Interviewer: What is the target?

Designer: A DUF4252 domain-containing protein from Bacteroidia. The site spans a face of strands, a neighbouring helical stretch and nearby loops. Every structure and outcome here is a model prediction, not an experimental finding.

Interviewer: The target sequence is: MKFQNIKIKLLLFAVLVSTCTSVHAQINWIKTKSKKSKISFELPEKPNIRNQELNSIKSEIFSHRDAANIFGIVASDFSAIDVDFNHSDPSEYYEQMKEGSLLSSDAILISEQSVVYKKLLGKEIVYTMMLGKHEYTYFKRFFFKDQFIYQFTIGGPTRMKQVLLDKKMLFFNSIQFE

The starting binder, a 65-residue minibinder, is: MEEEIEELYIKILINNTFVMTYALEVGEDDEEVKKKMKKTFKKFDKVLNYIKKLMKIIKKLKKLQ

Folding the sequences together gives this model.
Amino acid sequence: MKFQNIKIKLLLFAVLVSTCTSVHAQINWIKTKSKKSKISFELPEKPNIRNQELNSIKSEIFSHRDAANIFGIVASDFSAIDVDFNHSDPSEYYEQMKEGSLLSSDAILISEQSVVYKKLLGKEIVYTMMLGKHEYTYFKRFFFKDQFIYQFTIGGPTRMKQVLLDKKMLFFNSIQFE
Amino acid sequence: MEEEIEELYIKILINNTFVMTYALEVGEDDEEVKKKMKKTFKKFDKVLNYIKKLMKIIKKLKKLQ
Repeated sequence: MKFQNIKIKLLLFAVLVSTCTSVHAQINWIKTKSKKSKISFELPEKPNIRNQELNSIKSEIFSHRDAANIFGIVASDFSAIDVDFNHSDPSEYYEQMKEGSLLSSDAILISEQSVVYKKLLGKEIVYTMMLGKHEYTYFKRFFFKDQFIYQFTIGGPTRMKQVLLDKKMLFFNSIQFE
Repeated sequence: MEEEIEELYIKILINNTFVMTYALEVGEDDEEVKKKMKKTFKKFDKVLNYIKKLMKIIKKLKKLQ
């Protein structure tokens, strides 16, 4: 009886450890660092990188898309507009950023919340969009720092939301501001 | 009044930065997405130019006082 109970407890522990290691399986994501935009983050693969300027706002755009997920990072430099986001309460600007993200006619807001990430105040929104016959869910975080506005987006099919949530945590927790 | 208009200008600029992410979310190579992006940018550009003109008019009126 005692040896049988020990074997059962070891099996349950091995199952628990196996499930934890399966959830935290080593992901060989690639770190991207941008000195220009003063950020770093990790993606499953090296991103496509583009630069764009609209109305004196210079943006660096990083993207990665695979069969399951969409990753987007936009760092927009507002230095030409003479604003300093460190010395103002950006809460009204966060409402504007939420509205800007939902300008698509197919976007539906699911939730929004304030976030504090490494002592930086930001906002997270969750929204859905129909792409063809399939619903997609997007998680987006906004941060203001210095003269930059940052957007971090991860999306995927709503039917695969658990995979999306796991990757969301890995992606968002990899963000570093410089 | 002038500060409120400048704040509106900044808010519209912020909204404009989010239009850039639309193609990432729906697909950059889709021709309908490209057309929608061009339309959206044109609308924002018109609004921004209108606000710029209003800001110039307000500044000019203040100098005449």

Trial 1 makes Val19→Ala and Glu25→Phe in the binder's first helix. Does the variant retain, exceed or fall short of the starting binding?

Designer: It is predicted to retain it. Ala19 settles against target Gly100 and Leu103. Phe25 trades glutamate's salt bridge to target Lys140 and hydrogen bond to Tyr127 for packing on Gly72, Val74 and Thr153, perhaps an even exchange. The start remains the running best.

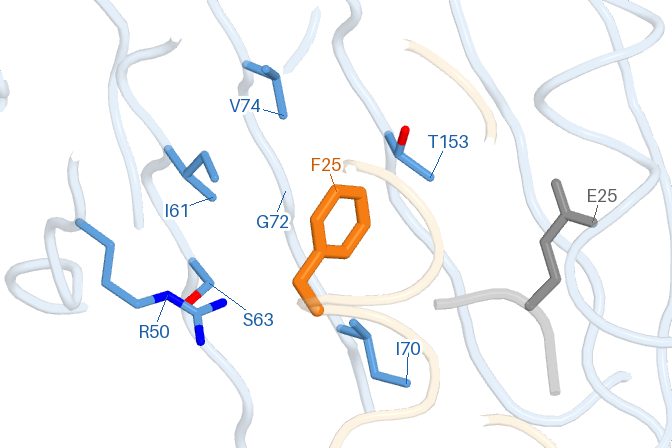
Glu25→Phe near target Gly72, Val74 and Thr153, with the old side chain gray, the new orange and target residues blue. Only one of the repeated predictions is pictured each time, with dashes for its possible hydrogen bonds; the text counts only contacts that most of the models share.

Interviewer: Trial 2 makes Met20→Gln and Tyr22→Asn in that helix. Stronger or weaker?

Designer: Neither; about equal in the prediction. Met20 lies against target Gln52, Ser59 and Ile61, while Gln20 rests on Leu54. Asn22 replaces packing on target Ser104 with hydrogen bonds to Ser101, Ser104 and Lys140. Neither swap is kept.

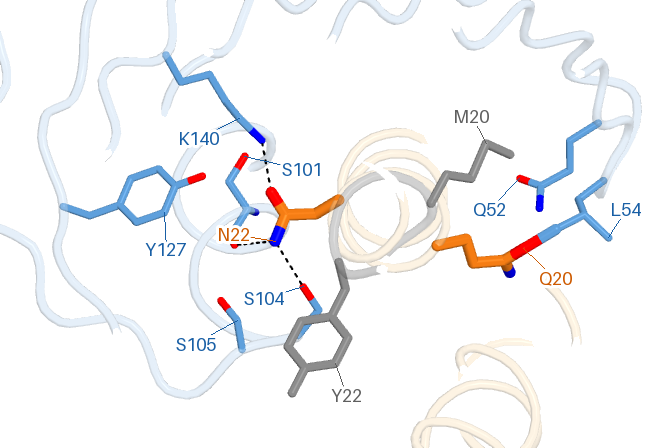
Met20→Gln and Tyr22→Asn with target Leu54, Ser101, Ser104 and Lys140.

Interviewer: Trial 3 is Ala23→Lys, also in the first helix. Does binding drop?

Designer: Yes, predicted binding drops sharply. Ala23 only grazes target Arg65, and the lysine variant has no reliable pose. A long, positive side chain may fit poorly there.

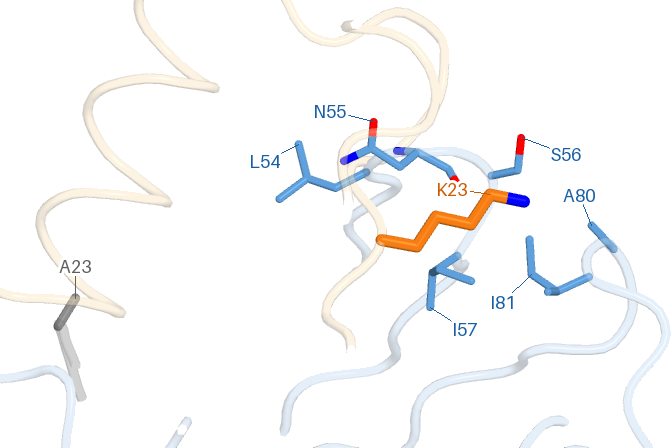
Ala23→Lys laid onto the earlier pose, with target Leu54, Asn55 and Ile57.

Interviewer: Trial 4 is Glu28→Gln, in the binder's loop. Is it a downgrade?

Designer: No, essentially a lateral move in the model. A salt bridge to target Arg50 becomes a hydrogen bond, so the charge seems dispensable. The running best stands.

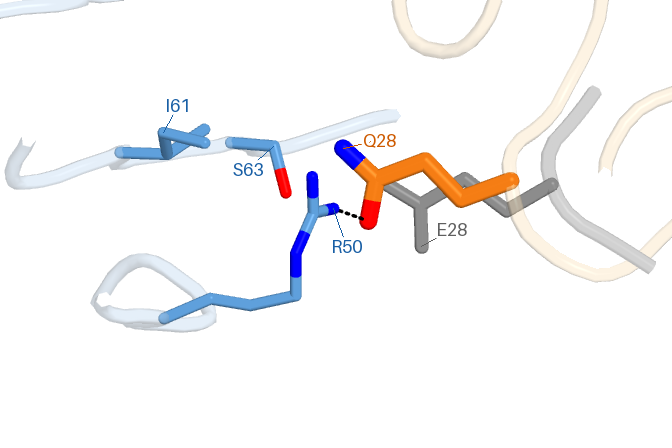
Glu28→Gln beside target Arg50.

Interviewer: Trial 5 pairs Glu25→Ile with Phe41→Ile in the second helix. Is binding gained or reduced?

Designer: Neither; it's computed to be about unchanged. Ile25 gives up glutamate's polar side-chain contacts, touches target Gly72 and bonds through its backbone to Arg65. Ile41 loses phenylalanine's contact with target Leu54. Both original residues look replaceable, but they stay.

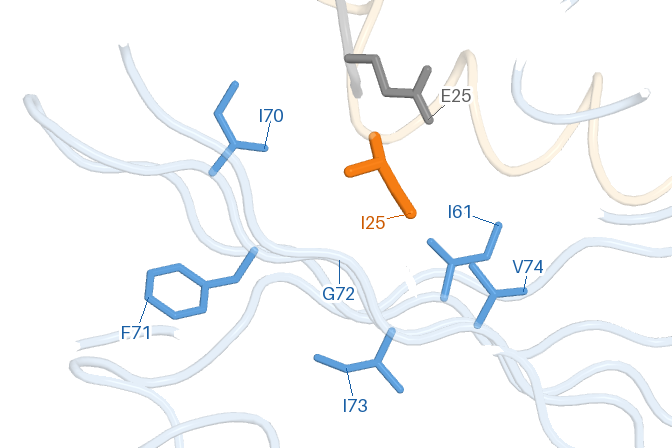
Glu25→Ile near target Ile70, Gly72 and Val74.

Interviewer: Trial 6 is Leu48→His, in the second helix. Does it retain, exceed or fall short of the running best's binding?

Designer: The model has it retaining it. Histidine leans on target Asn55 just as leucine does. The swap is not adopted.

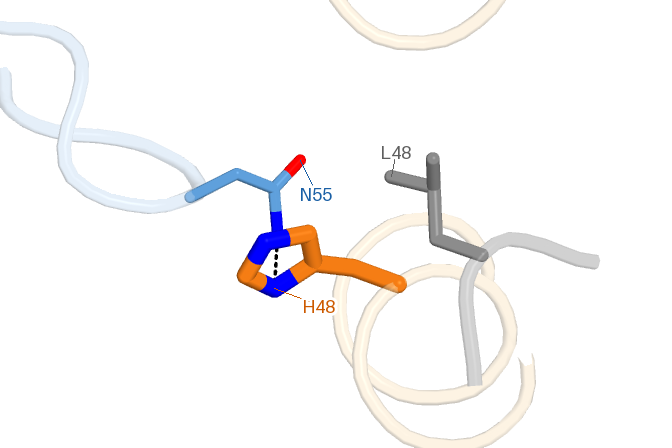
Leu48→His beside target Asn55.

Interviewer: Trial 7 is Lys11→Gln, in the first helix. Stronger or weaker?

Designer: Weaker, by prediction. Lys11 lies along target Glu92, Tyr93 and Gln96, forming a salt bridge with Glu92. Glutamine is shorter and neutral, though the variant's pose is too uncertain to show what changes.

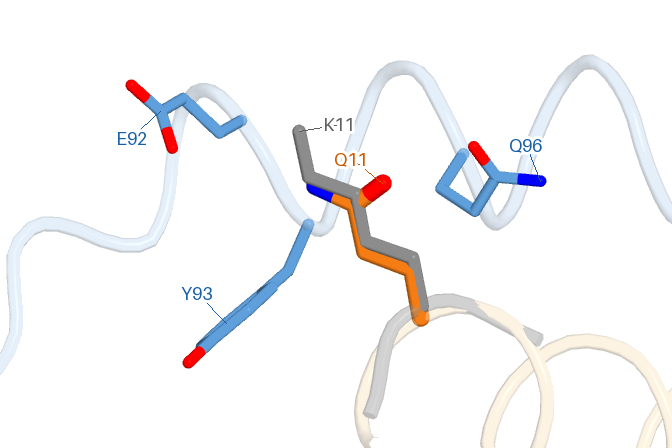
Lys11→Gln with target Glu92, Tyr93 and Gln96.

Interviewer: Trial 8 tries Lys11→Tyr instead. Does binding drop?

Designer: Yes, it is expected to drop, again without a dependable pose. Neither an amide nor a ring stands in for lysine, suggesting that its charge or flexible reach matters.

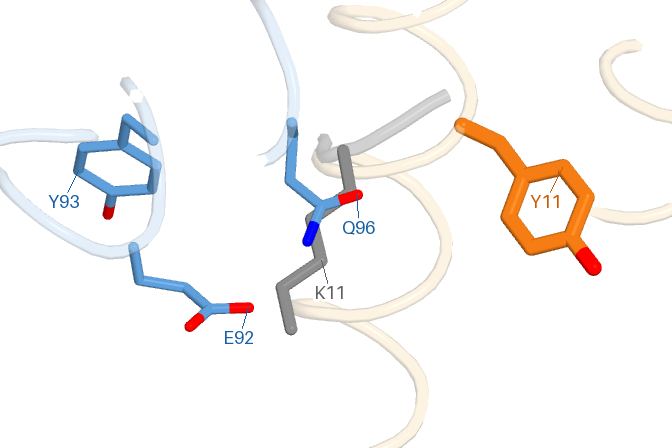
Lys11→Tyr with target Glu92, Tyr93 and Gln96.

Interviewer: Trial 9 is Asn16→Tyr, midway along the first helix. A downgrade?

Designer: No, a predicted upgrade, and the new running best. Asn16 hardly reaches target Leu54 and Asn55, whereas tyrosine packs against Leu54, plausibly covering its hydrophobic surface. Elsewhere, binder Lys36 gains a hydrogen bond to the target's Ser104 backbone, while binder Glu28 loses its salt bridge.

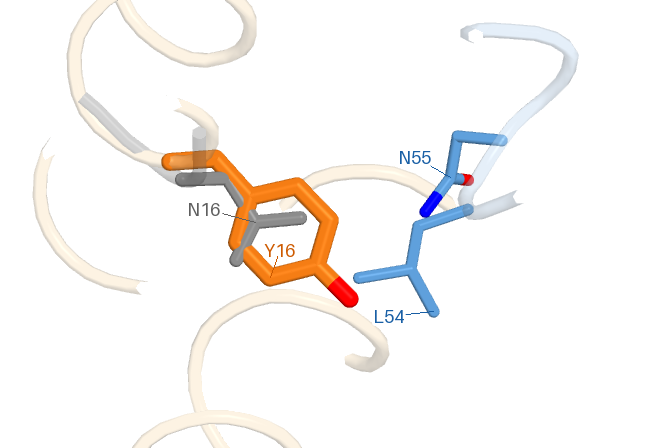
Asn16→Tyr beside target Leu54 and Asn55.

Interviewer: Trial 10 changes its neighbour, Asn15→Lys. Is binding gained or reduced?

Designer: Gained, in the prediction. In the running best, Asn15 only brushes the target's helix. Lysine extends along target Gln96 and forms a salt bridge with Glu99, a likely source of the gain. Binder Glu28 also recovers its salt bridge. Lys15 is carried forward with Tyr16.

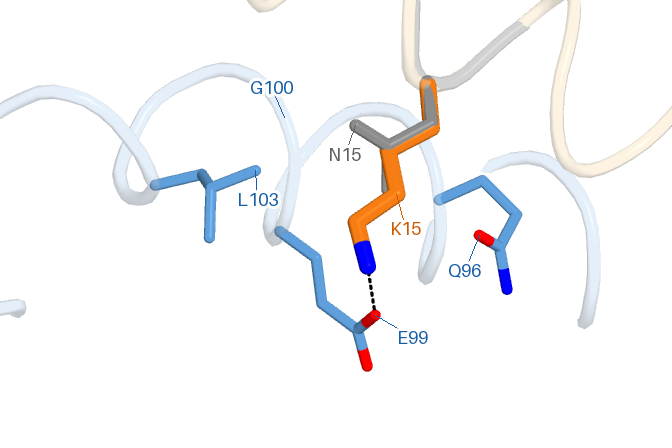
Asn15→Lys with target Gln96 and Glu99.

Interviewer: Trial 11 is Gly27→Pro, in the loop. Does it retain, exceed or fall short of the running best's binding?

Designer: It is computed to fall short. Glycine scarcely meets target Arg65, and proline adds packing on Ile70 and Leu131. However, binder Thr17 loses its contacts with target Phe78 and Gln151. A stiffer loop may unseat the helix.

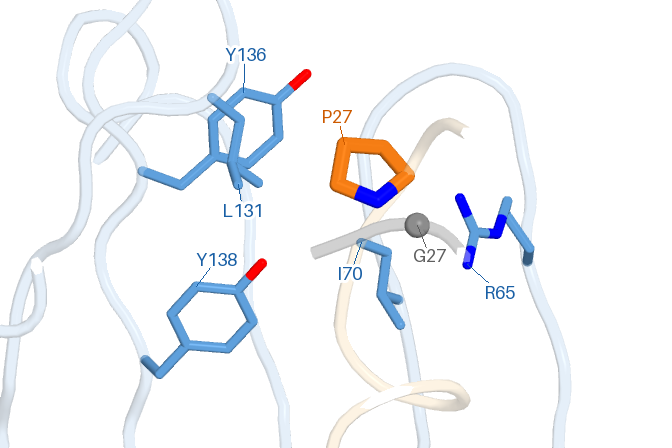
Gly27→Pro near target Arg65, Ile70 and Leu131.

Interviewer: Trial 12 is Val26→Ile, at the first helix's end. Stronger or weaker?

Designer: Weaker in the model. Valine nestles against target Met129 and Leu131. Isoleucine loses both contacts and instead makes a backbone hydrogen bond to Arg65. The extra carbon may not fit.

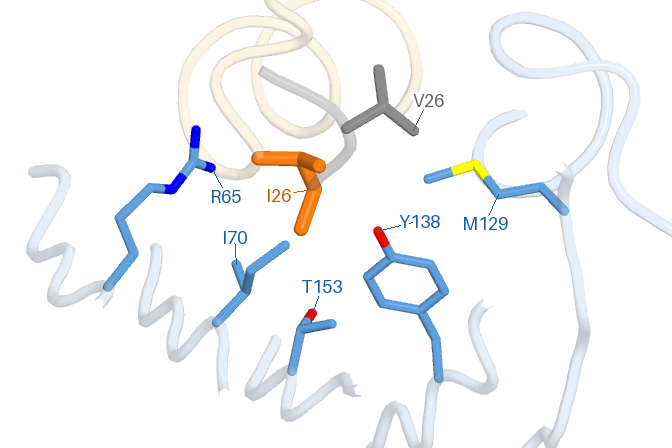
Val26→Ile near target Arg65, Ile70 and Met129.

Interviewer: Trial 13 tries Val26→Leu. Does binding drop?

Designer: Yes, predicted binding drops. Leucine merely skims target Leu131 and its neighbours, and binder Thr17 again loses Phe78 and Gln151. Both larger side chains forfeit valine's packing, which points to a size limit.

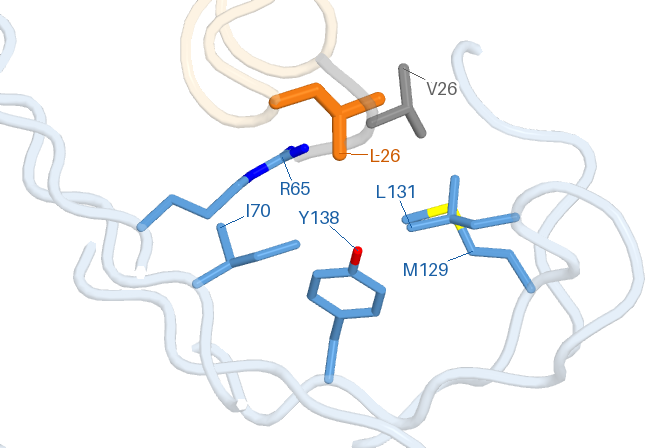
Val26→Leu with target Arg65, Ile70, Leu131 and Tyr138.

Interviewer: Trial 14 is Leu48→Ser. A downgrade from the running best?

Designer: Yes, a predicted downgrade. Leu48 now makes only slight contact with target Asn55. Serine hydrogen-bonds to it, but binder Tyr16 comes off target Leu54. Since histidine is tolerated in the starting design, bulk may matter here, or serine may weaken the helix.

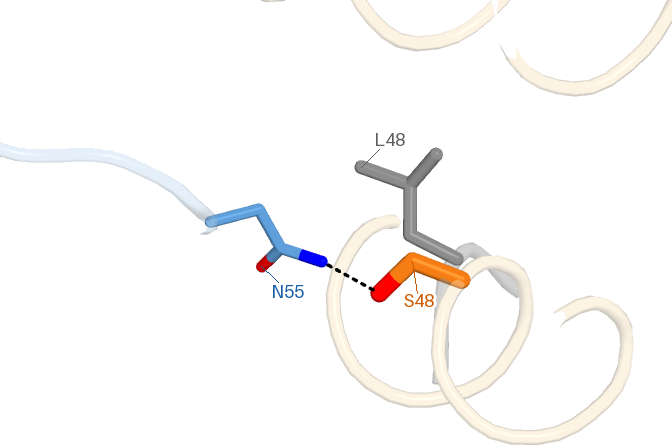
Leu48→Ser beside target Asn55.

Interviewer: Trial 15 is Lys36→Ser, in the second helix. Is binding gained or reduced?

Designer: Reduced, according to the model. Lysine reaches the backbone of target Ser104 with a hydrogen bond. Serine, presumably too short, makes no lasting target contact.

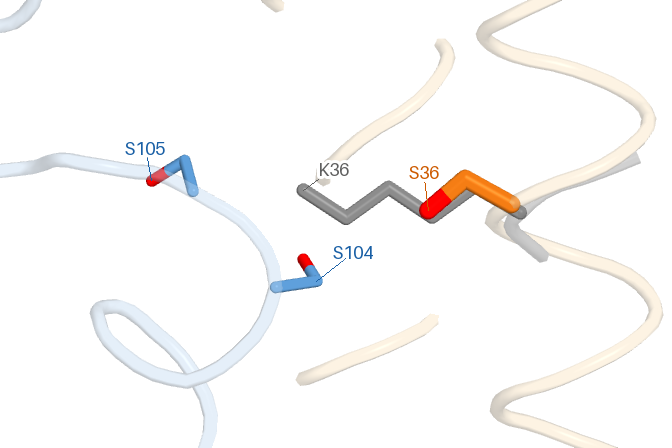
Lys36→Ser near target Ser104 and Ser105.

Interviewer: Trial 16 makes Leu13→Glu and Phe18→Asp in the first helix. Does it retain, exceed or fall short of the running best's binding?

Designer: It is predicted to fall far short, with no trustworthy pose. Leu13 rests on target Asn55, Ile57 and Ile81. Phe18 sits among target Met97, Gly100, Phe142 and Ile149. Burying acids in such largely nonpolar surroundings is probably costly, though neither swap can be singled out.

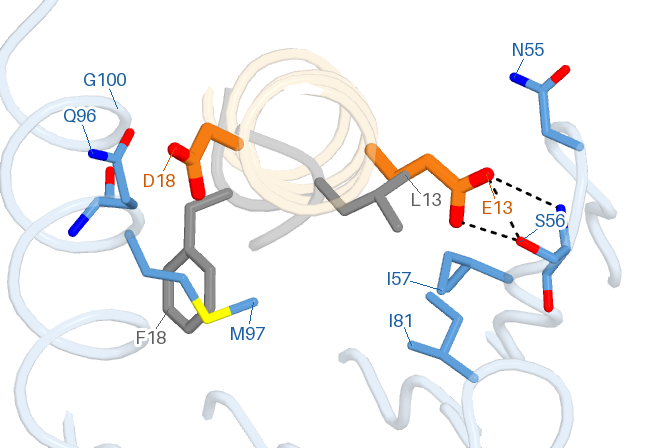
Leu13→Glu and Phe18→Asp with target Ile57, Ile81, Met97 and Gly100.

Interviewer: Trial 17 pairs Leu13→Asn with Val19→Ala. Stronger or weaker?

Designer: Stronger in the prediction, so both are kept. Asn13 hydrogen-bonds to target Asn55 and still touches Ile57, while binder Tyr9 takes over the contact with Ile81 and also bonds to Asn55. Ala19 keeps valine's contact with target Gly100 but not Leu103. The credit belongs to the pair. Binder Lys11 loses its salt bridge to target Glu92, so that bridge appears not to be essential.

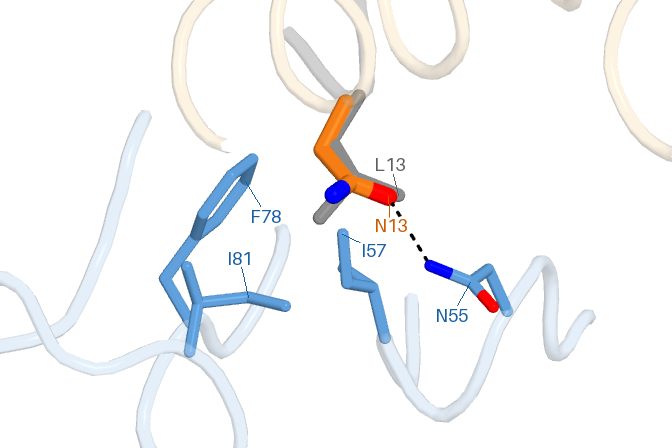
Leu13→Asn with target Asn55, Ile57 and Ile81.

Interviewer: Which design is best overall?

Designer: That one, carrying Leu13→Asn, Asn15→Lys, Asn16→Tyr and Val19→Ala. It is predicted to bind far better than the start, with a confidently modelled interface. Its sequence is: MEEEIEELYIKINIKYTFAMTYALEVGEDDEEVKKKMKKTFKKFDKVLNYIKKLMKIIKKLKKLQ

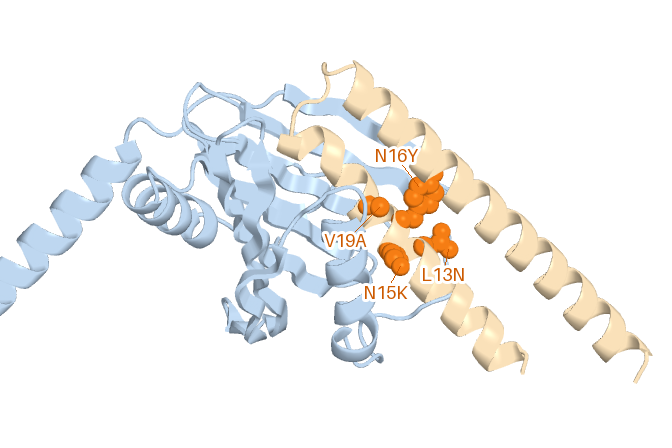
The final complex, with the target pale blue, the binder pale orange and changed side chains as orange spheres.

Interviewer: What does this target want from a binder?

Designer: The predictions favor a first helix with a hydrophobic core: Ile10, Ile14 and Phe18 against target Tyr93, Phe78, Met97, Phe142 and Ile149. Around it, they favor an aromatic ring at binder position 16 for target Leu54, and a compact valine at 26 for Met129 and Leu131. Lysines suit binder positions 11, 15 and 36, reaching target Gln96, Glu99 and Ser104 respectively. A neutral amide at 13, facing target Asn55, works alongside alanine at 19.

Binder positions 20, 22, 25, 28 and 41 appear more forgiving. The predictions disfavor paired acids at 13 and 18, lysine at 23, larger side chains at 26, proline at 27 and serine at 36 or 48.